Student: Single-stranded DNA-binding protein normally holds a charged, base-rich chain. How can a small helical binder suit a surface that mixes lysines and arginines with exposed aromatic rings?

Tutor: It has to cover the rings while giving the charges compatible partners. Every structure and binding outcome we discuss is computed, not measured.

Student: The target sequence is: MLFTGRLTANAEVKAVKGNKQVINFTVAINQKWKNKDGEKKEKTAFVDCAYWRNSGIAEYLVKGAVVEISGWMEAQGYESKKDGIRARLICTCDTIKLFSLVTKTTDPADSKEKKPVTEGADKDDDDLPF

The starting 64-residue minibinder, our first baseline, is: DRRDELMRRYRRLSARYFTAEIYNRMADLEGEEQARLAAAADARMARDPGYGDLMDEMYDAFSQ

Folding the sequences together gives this model.
Amino acid sequence: MLFTGRLTANAEVKAVKGNKQVINFTVAINQKWKNKDGEKKEKTAFVDCAYWRNSGIAEYLVKGAVVEISGWMEAQGYESKKDGIRARLICTCDTIKLFSLVTKTTDPADSKEKKPVTEGADKDDDDLPF
Amino acid sequence: DRRDELMRRYRRLSARYFTAEIYNRMADLEGEEQARLAAAADARMARDPGYGDLMDEMYDAFSQ
Repeated sequence: MLFTGRLTANAEVKAVKGNKQVINFTVAINQKWKNKDGEKKEKTAFVDCAYWRNSGIAEYLVKGAVVEISGWMEAQGYESKKDGIRARLICTCDTIKLFSLVTKTTDPADSKEKKPVTEGADKDDDDLPF
Repeated sequence: DRRDELMRRYRRLSARYFTAEIYNRMADLEGEEQARLAAAADARMARDPGYGDLMDEMYDAFSQ
């Protein structure tokens, strides 16, 4: 299973025995659409992720980071007091591809002479509504 | 703020079921046995009396 989303909080690194680690984090997947009346709607899915490999990536897995993840996806039912039975998603990650969105001014950055470092200091396009 | 607060509550709730002991046992397992242990802990967490309300709050906060 392959998906893209944003971290809801900084990842946690948990030490386990045998000098091993697990990196835990939650990814939010947003969908936006309009209903028949033209009203904008939004839904979010949460994926709880566990990564049992290379802990060096953990310091880059910060709140709001955009990632593409491949891994084993599972669903778990739970009871919502409002909506009856709902499902949550769990992923054991195989690969994590990180898209740094610390600043959008760096996305074109092949050519660095063109823009002073303070250019576009304002939120060029990183002020996404969610 | 609200999203951060909800994530802190979620992590505190999760820690009651995904304990250090559970993670240590998972680290010694692989494949189906590891998955069964994780699923059992998930199932217990999903039945926590506060889980449904917390997830509803998170869903609302991250969807609006």

Take A to V at position 46 with F to L at position 62: good idea or bad idea for binding?

Tutor: Bad idea; predicted binding drops. V46 gains packing on the target's Q76 and R88, but where F62 covers target T8, T44 and F46, leucine reaches only F46. Losing the ring may hurt, though the two mutations aren't separated.

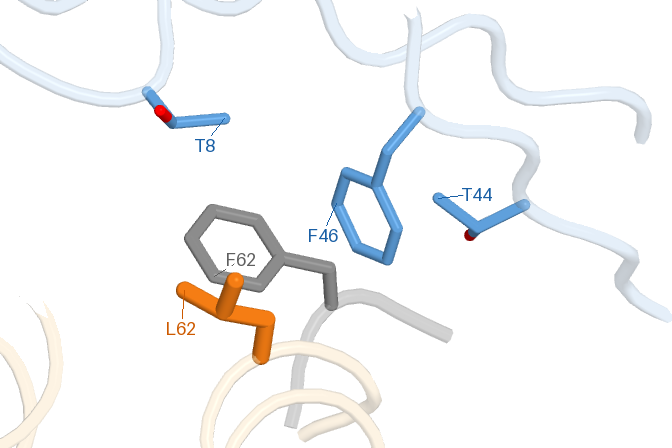
F to L at position 62 beside target T8, T44 and F46, with the old side chain gray, the new one orange and target residues blue. These views use one predicted model apiece and draw its polar contacts as dashes; the text counts only contacts that most of the models share.

Student: Does the variant with D to K at position 56 lose affinity?

Tutor: Yes, predicted affinity falls sharply, and no reliable binding mode emerges. D56 hydrogen-bonds to target S80. Lysine is probably repelled by the target's nearby K81, K82 and R86.

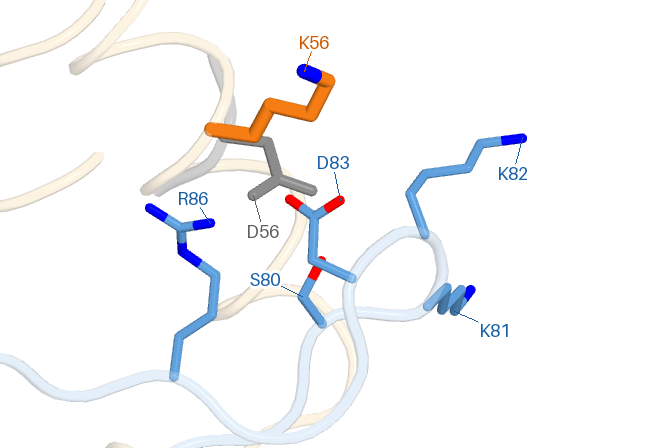
D to K at position 56, with target S80, K81, K82 and R86.

Student: Tell me whether R to F at position 11, plus Y to W at position 59, gains or loses affinity.

Tutor: It loses a great deal in the prediction, and its placement is uncertain. Phenylalanine cannot reproduce R11's salt bridge to target E12 or its hydrogen bond to the target's N10 backbone. Tryptophan might also crowd target T44, where Y59 rests. Either could be responsible.

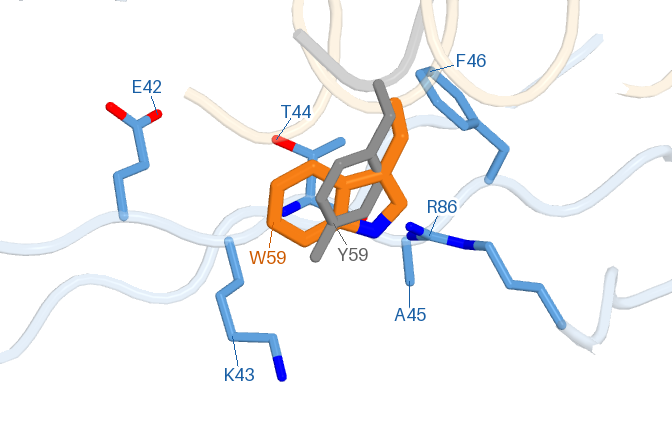
Y to W at position 59, overlaid on the earlier pose, near target T44 and F46.

Student: Would you expect Y to M at position 23 to loosen the binder's hold?

Tutor: Yes, the modelled hold loosens greatly, leaving no convincing pose. Y23 lies against target K14, V22 and W52 and hydrogen-bonds to target N24. Methionine has neither ring nor hydroxyl, which likely matters here.

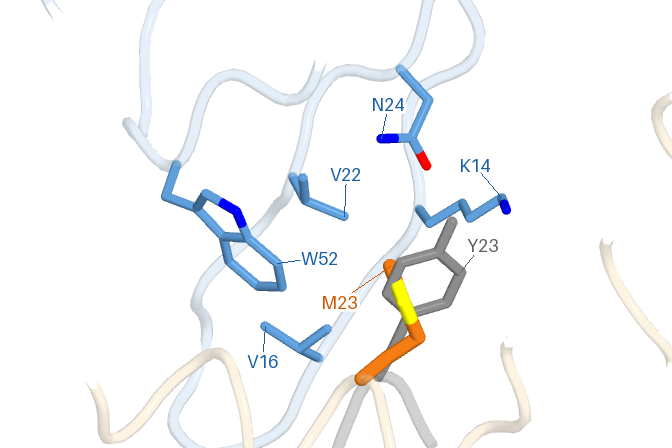
Y to M at position 23, among target K14, V22, N24 and W52.

Student: Is I to T at position 22, with N to Q at position 24, an upgrade?

Tutor: No, it's predicted to be a sideways move. Neither residue at binder position 22 touches the target consistently. Q24 keeps asparagine's hydrogen bond to the target's K17 backbone and adds packing on V16, without evident benefit.

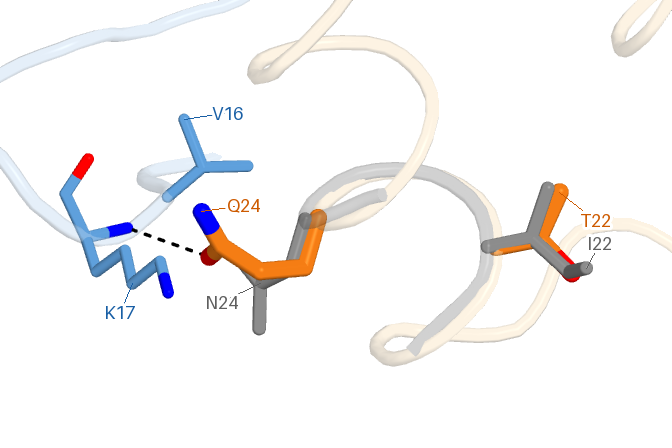
N to Q at position 24 and I to T at position 22, with target V16 and K17.

Student: Does binding rise after M to N at position 7 and F to Y at position 62?

Tutor: No, computed binding stays about flat. N7 gives up methionine's packing on target A9 but hydrogen-bonds to target T8. Y62 still covers target T8, T44 and F46, consistent with either ring serving. We keep the starting design.

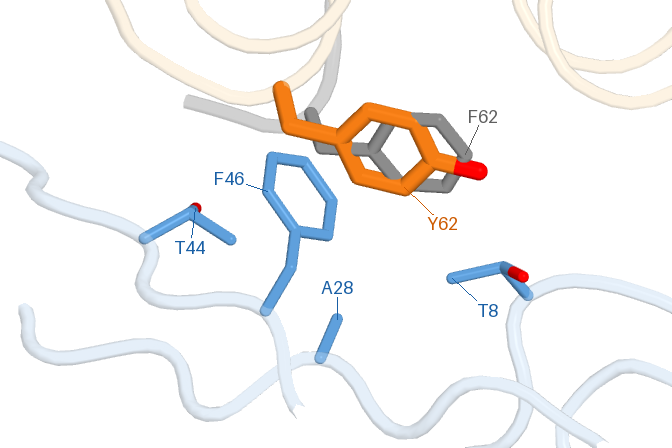
F to Y at position 62, with target T8, A28, T44 and F46.

Student: Y to V at position 59: good idea or bad?

Tutor: Good idea; predicted affinity rises. Tyrosine leans on target T44, whereas valine packs on target F46. A compact hydrophobic group may seat the helix better, and the binder's A27 and Q34 also gain contact with target W52. This becomes the baseline.

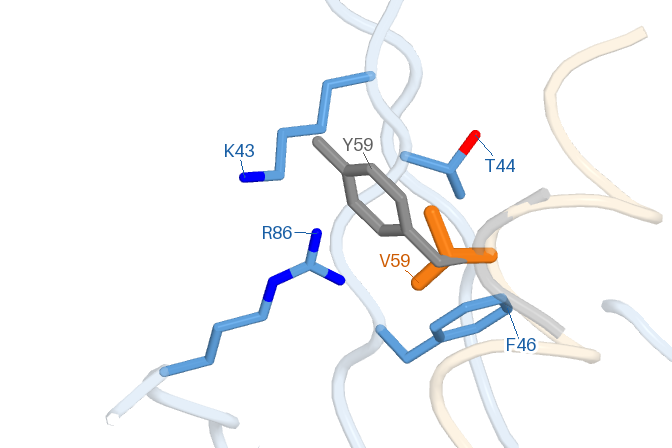
Y to V at position 59, near target T44 and F46.

Student: Does N to Q at position 24, with S to K at position 63, cost affinity?

Tutor: No, it gains predicted affinity, and both mutations carry forward. Q24 only grazes target V16 and K17, losing the backbone hydrogen bond. The binder's K63 trades serine's hydrogen bonds with target T44 for packing on target E42. Opposite charges may help, but no salt bridge appears, and the contacts don't clearly explain the gain.

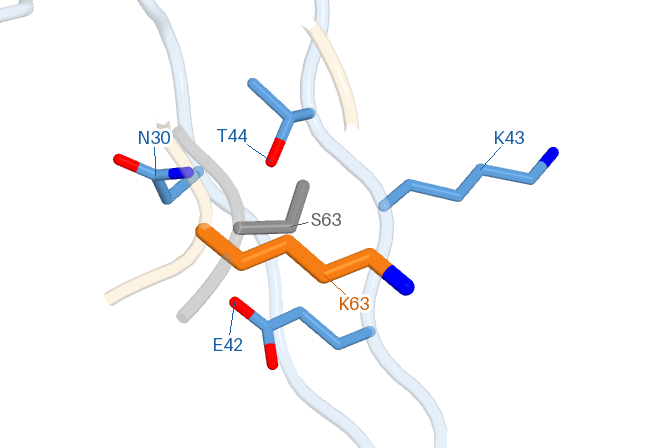
S to K at position 63, with target N30, E42 and T44.

Student: Does D to Y at position 42 gain or lose affinity?

Tutor: Neither; predicted affinity is essentially unchanged. D42 forms a salt bridge with target R88 but sits close to the target's negative D48. Tyrosine packs on both and on I90, so losing attraction and repulsion together may even out.

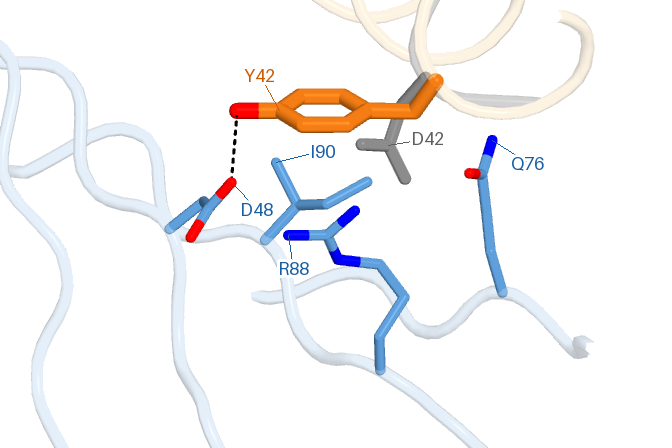
D to Y at position 42, with target D48, R88 and I90.

Student: Would D to S at position 42, with G to P at position 52, loosen the hold?

Tutor: No, the modelled hold tightens greatly. S42 hydrogen-bonds to target Q76 and R88 without placing a charge beside D48. P52 packs on target Y78 and E79, which glycine only brushes, and may stiffen the backbone. The credit can't be divided, and both enter the baseline.

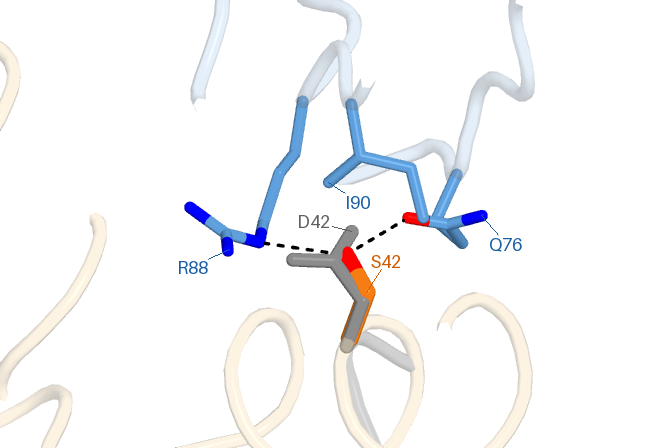
D to S at position 42, with target Q76, R88 and I90.

Student: Is F to E at position 18, with Q to R at position 34, an upgrade?

Tutor: No, it's a large predicted downgrade, with no trustworthy pose. Q34 rests on target W52, where arginine may fit poorly. F18 hardly meets target R88, but might support the binder's own fold. The cause remains unclear.

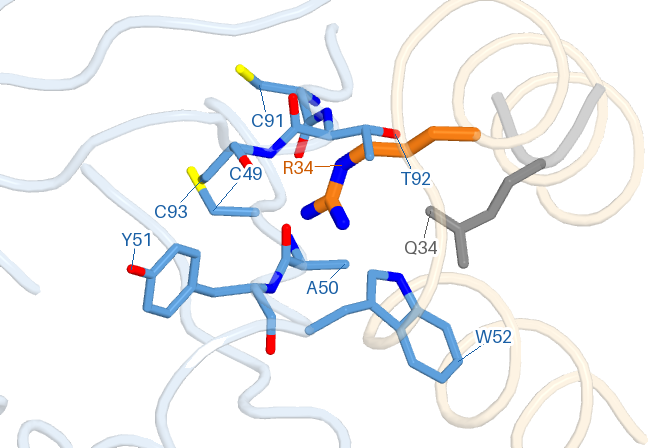
Q to R at position 34, overlaid on the earlier pose, near target Y51 and W52.

Student: Determine whether binding rises after M to K at position 45 and P to T at position 52.

Tutor: No, computed binding falls steeply. M45 packs on target R88; lysine forms a salt bridge with target D48 but brings positive charge beside that arginine. T52 hydrogen-bonds to the target's E79 backbone yet loses proline's packing on Y78. The new polar contacts apparently don't compensate.

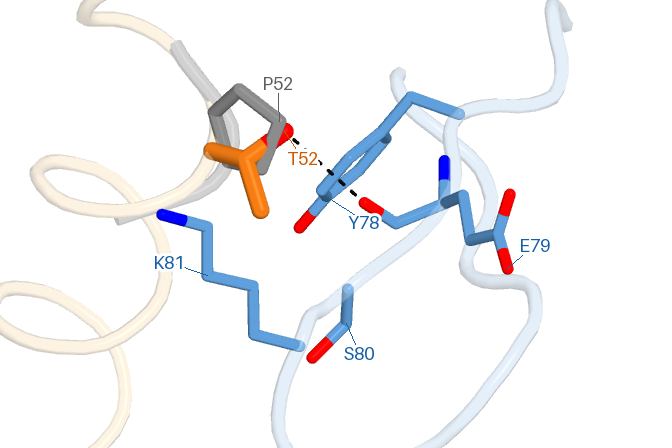
P to T at position 52, with target Y78, E79 and S80.

Student: R to I at position 3 and F to I at position 62: good idea or bad?

Tutor: Bad idea; predicted binding drops. Binder position 3 has little contact either way. I62 packs on target T44 and F46 but loses phenylalanine's contacts with target T8 and N30. Like leucine, it hints that a ring fits better, though again a second mutation accompanies it.

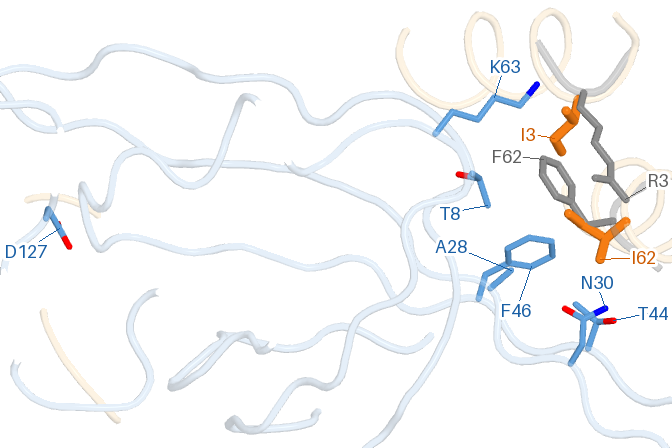
F to I at position 62 and R to I at position 3, with target T8, N30, T44 and F46.

Student: Does Y to N at position 23, with A to N at position 27, lose affinity?

Tutor: Yes, much predicted affinity is lost. N23 scarcely reaches the patch tyrosine covers and loses the hydrogen bond to target N24. N27 still packs on target V16 and W52, but alanine's backbone bond to target K20 disappears. Given the methionine result, I suspect the missing tyrosine.

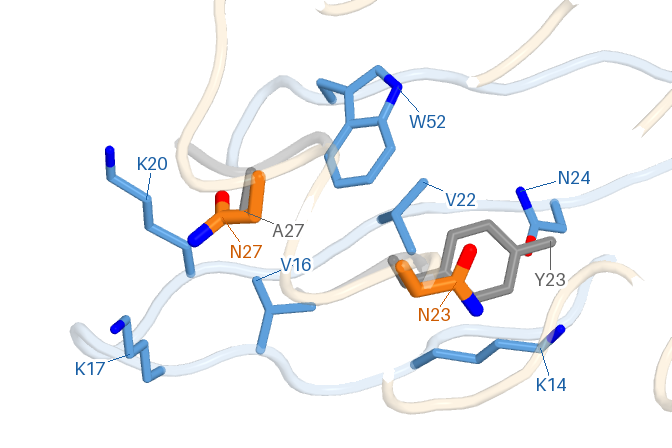
Y to N at position 23 and A to N at position 27, with target K14, V16, N24 and W52.

Student: Tell me whether Y to K at position 51 gains or loses affinity.

Tutor: It loses heavily in the prediction, with no dependable placement. Y51 packs on target Y78 and R88 and hydrogen-bonds to that arginine. Lysine probably replaces this fit with charge repulsion.

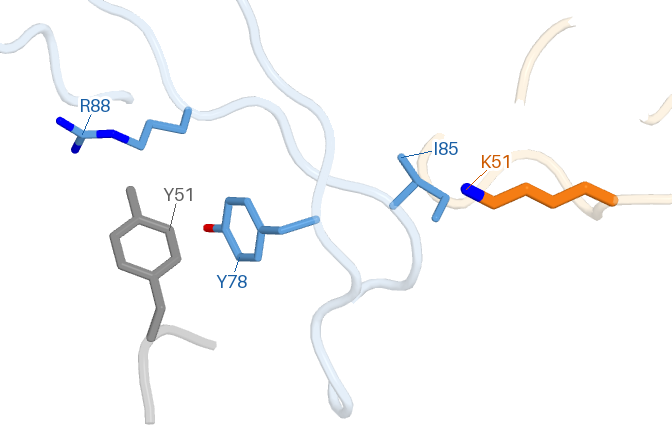
Y to K at position 51, overlaid on the earlier pose, with target Y78 and R88.

Student: Would A to G at position 39 loosen the hold?

Tutor: No, the modelled hold is about the same. Alanine's methyl packs on target E74, which glycine merely skims, so that contact seems to contribute little. The baseline keeps alanine.

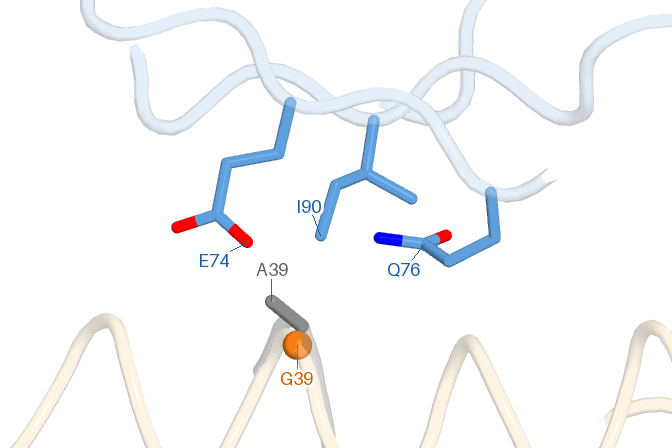
A to G at position 39, with target E74, Q76 and I90.

Student: Which design is best overall?

Tutor: The one carrying Q24, S42, P52, V59 and K63. It has a confidently modelled interface and is predicted to bind far better than the start: DRRDELMRRYRRLSARYFTAEIYQRMADLEGEEQARLAAAASARMARDPGYPDLMDEMVDAFKQ

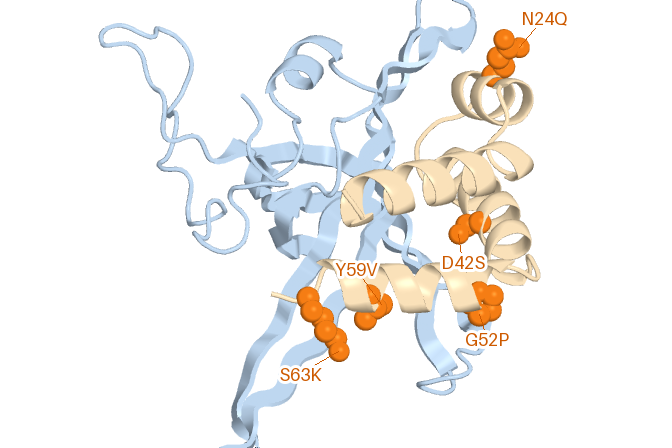
The final complex, target pale blue and binder pale orange, with side chains changed from the start as orange spheres.

Student: So what does this target want?

Tutor: The predictions favor tyrosine at binder position 23, against target W52 and N24, and at 51, against target Y78 and R88. They favor aspartate at 56, beside the target's basic loop, and compact valine at 59, against target F46. Evidence from paired mutations also supports an aromatic ring at 62, small polar serine at 42 together with proline at 52, and, more tentatively, keeping the binder's R11 and M45. They disfavor giving up those tyrosines or placing lysine beside the target's R88 or its K81 and K82 loop.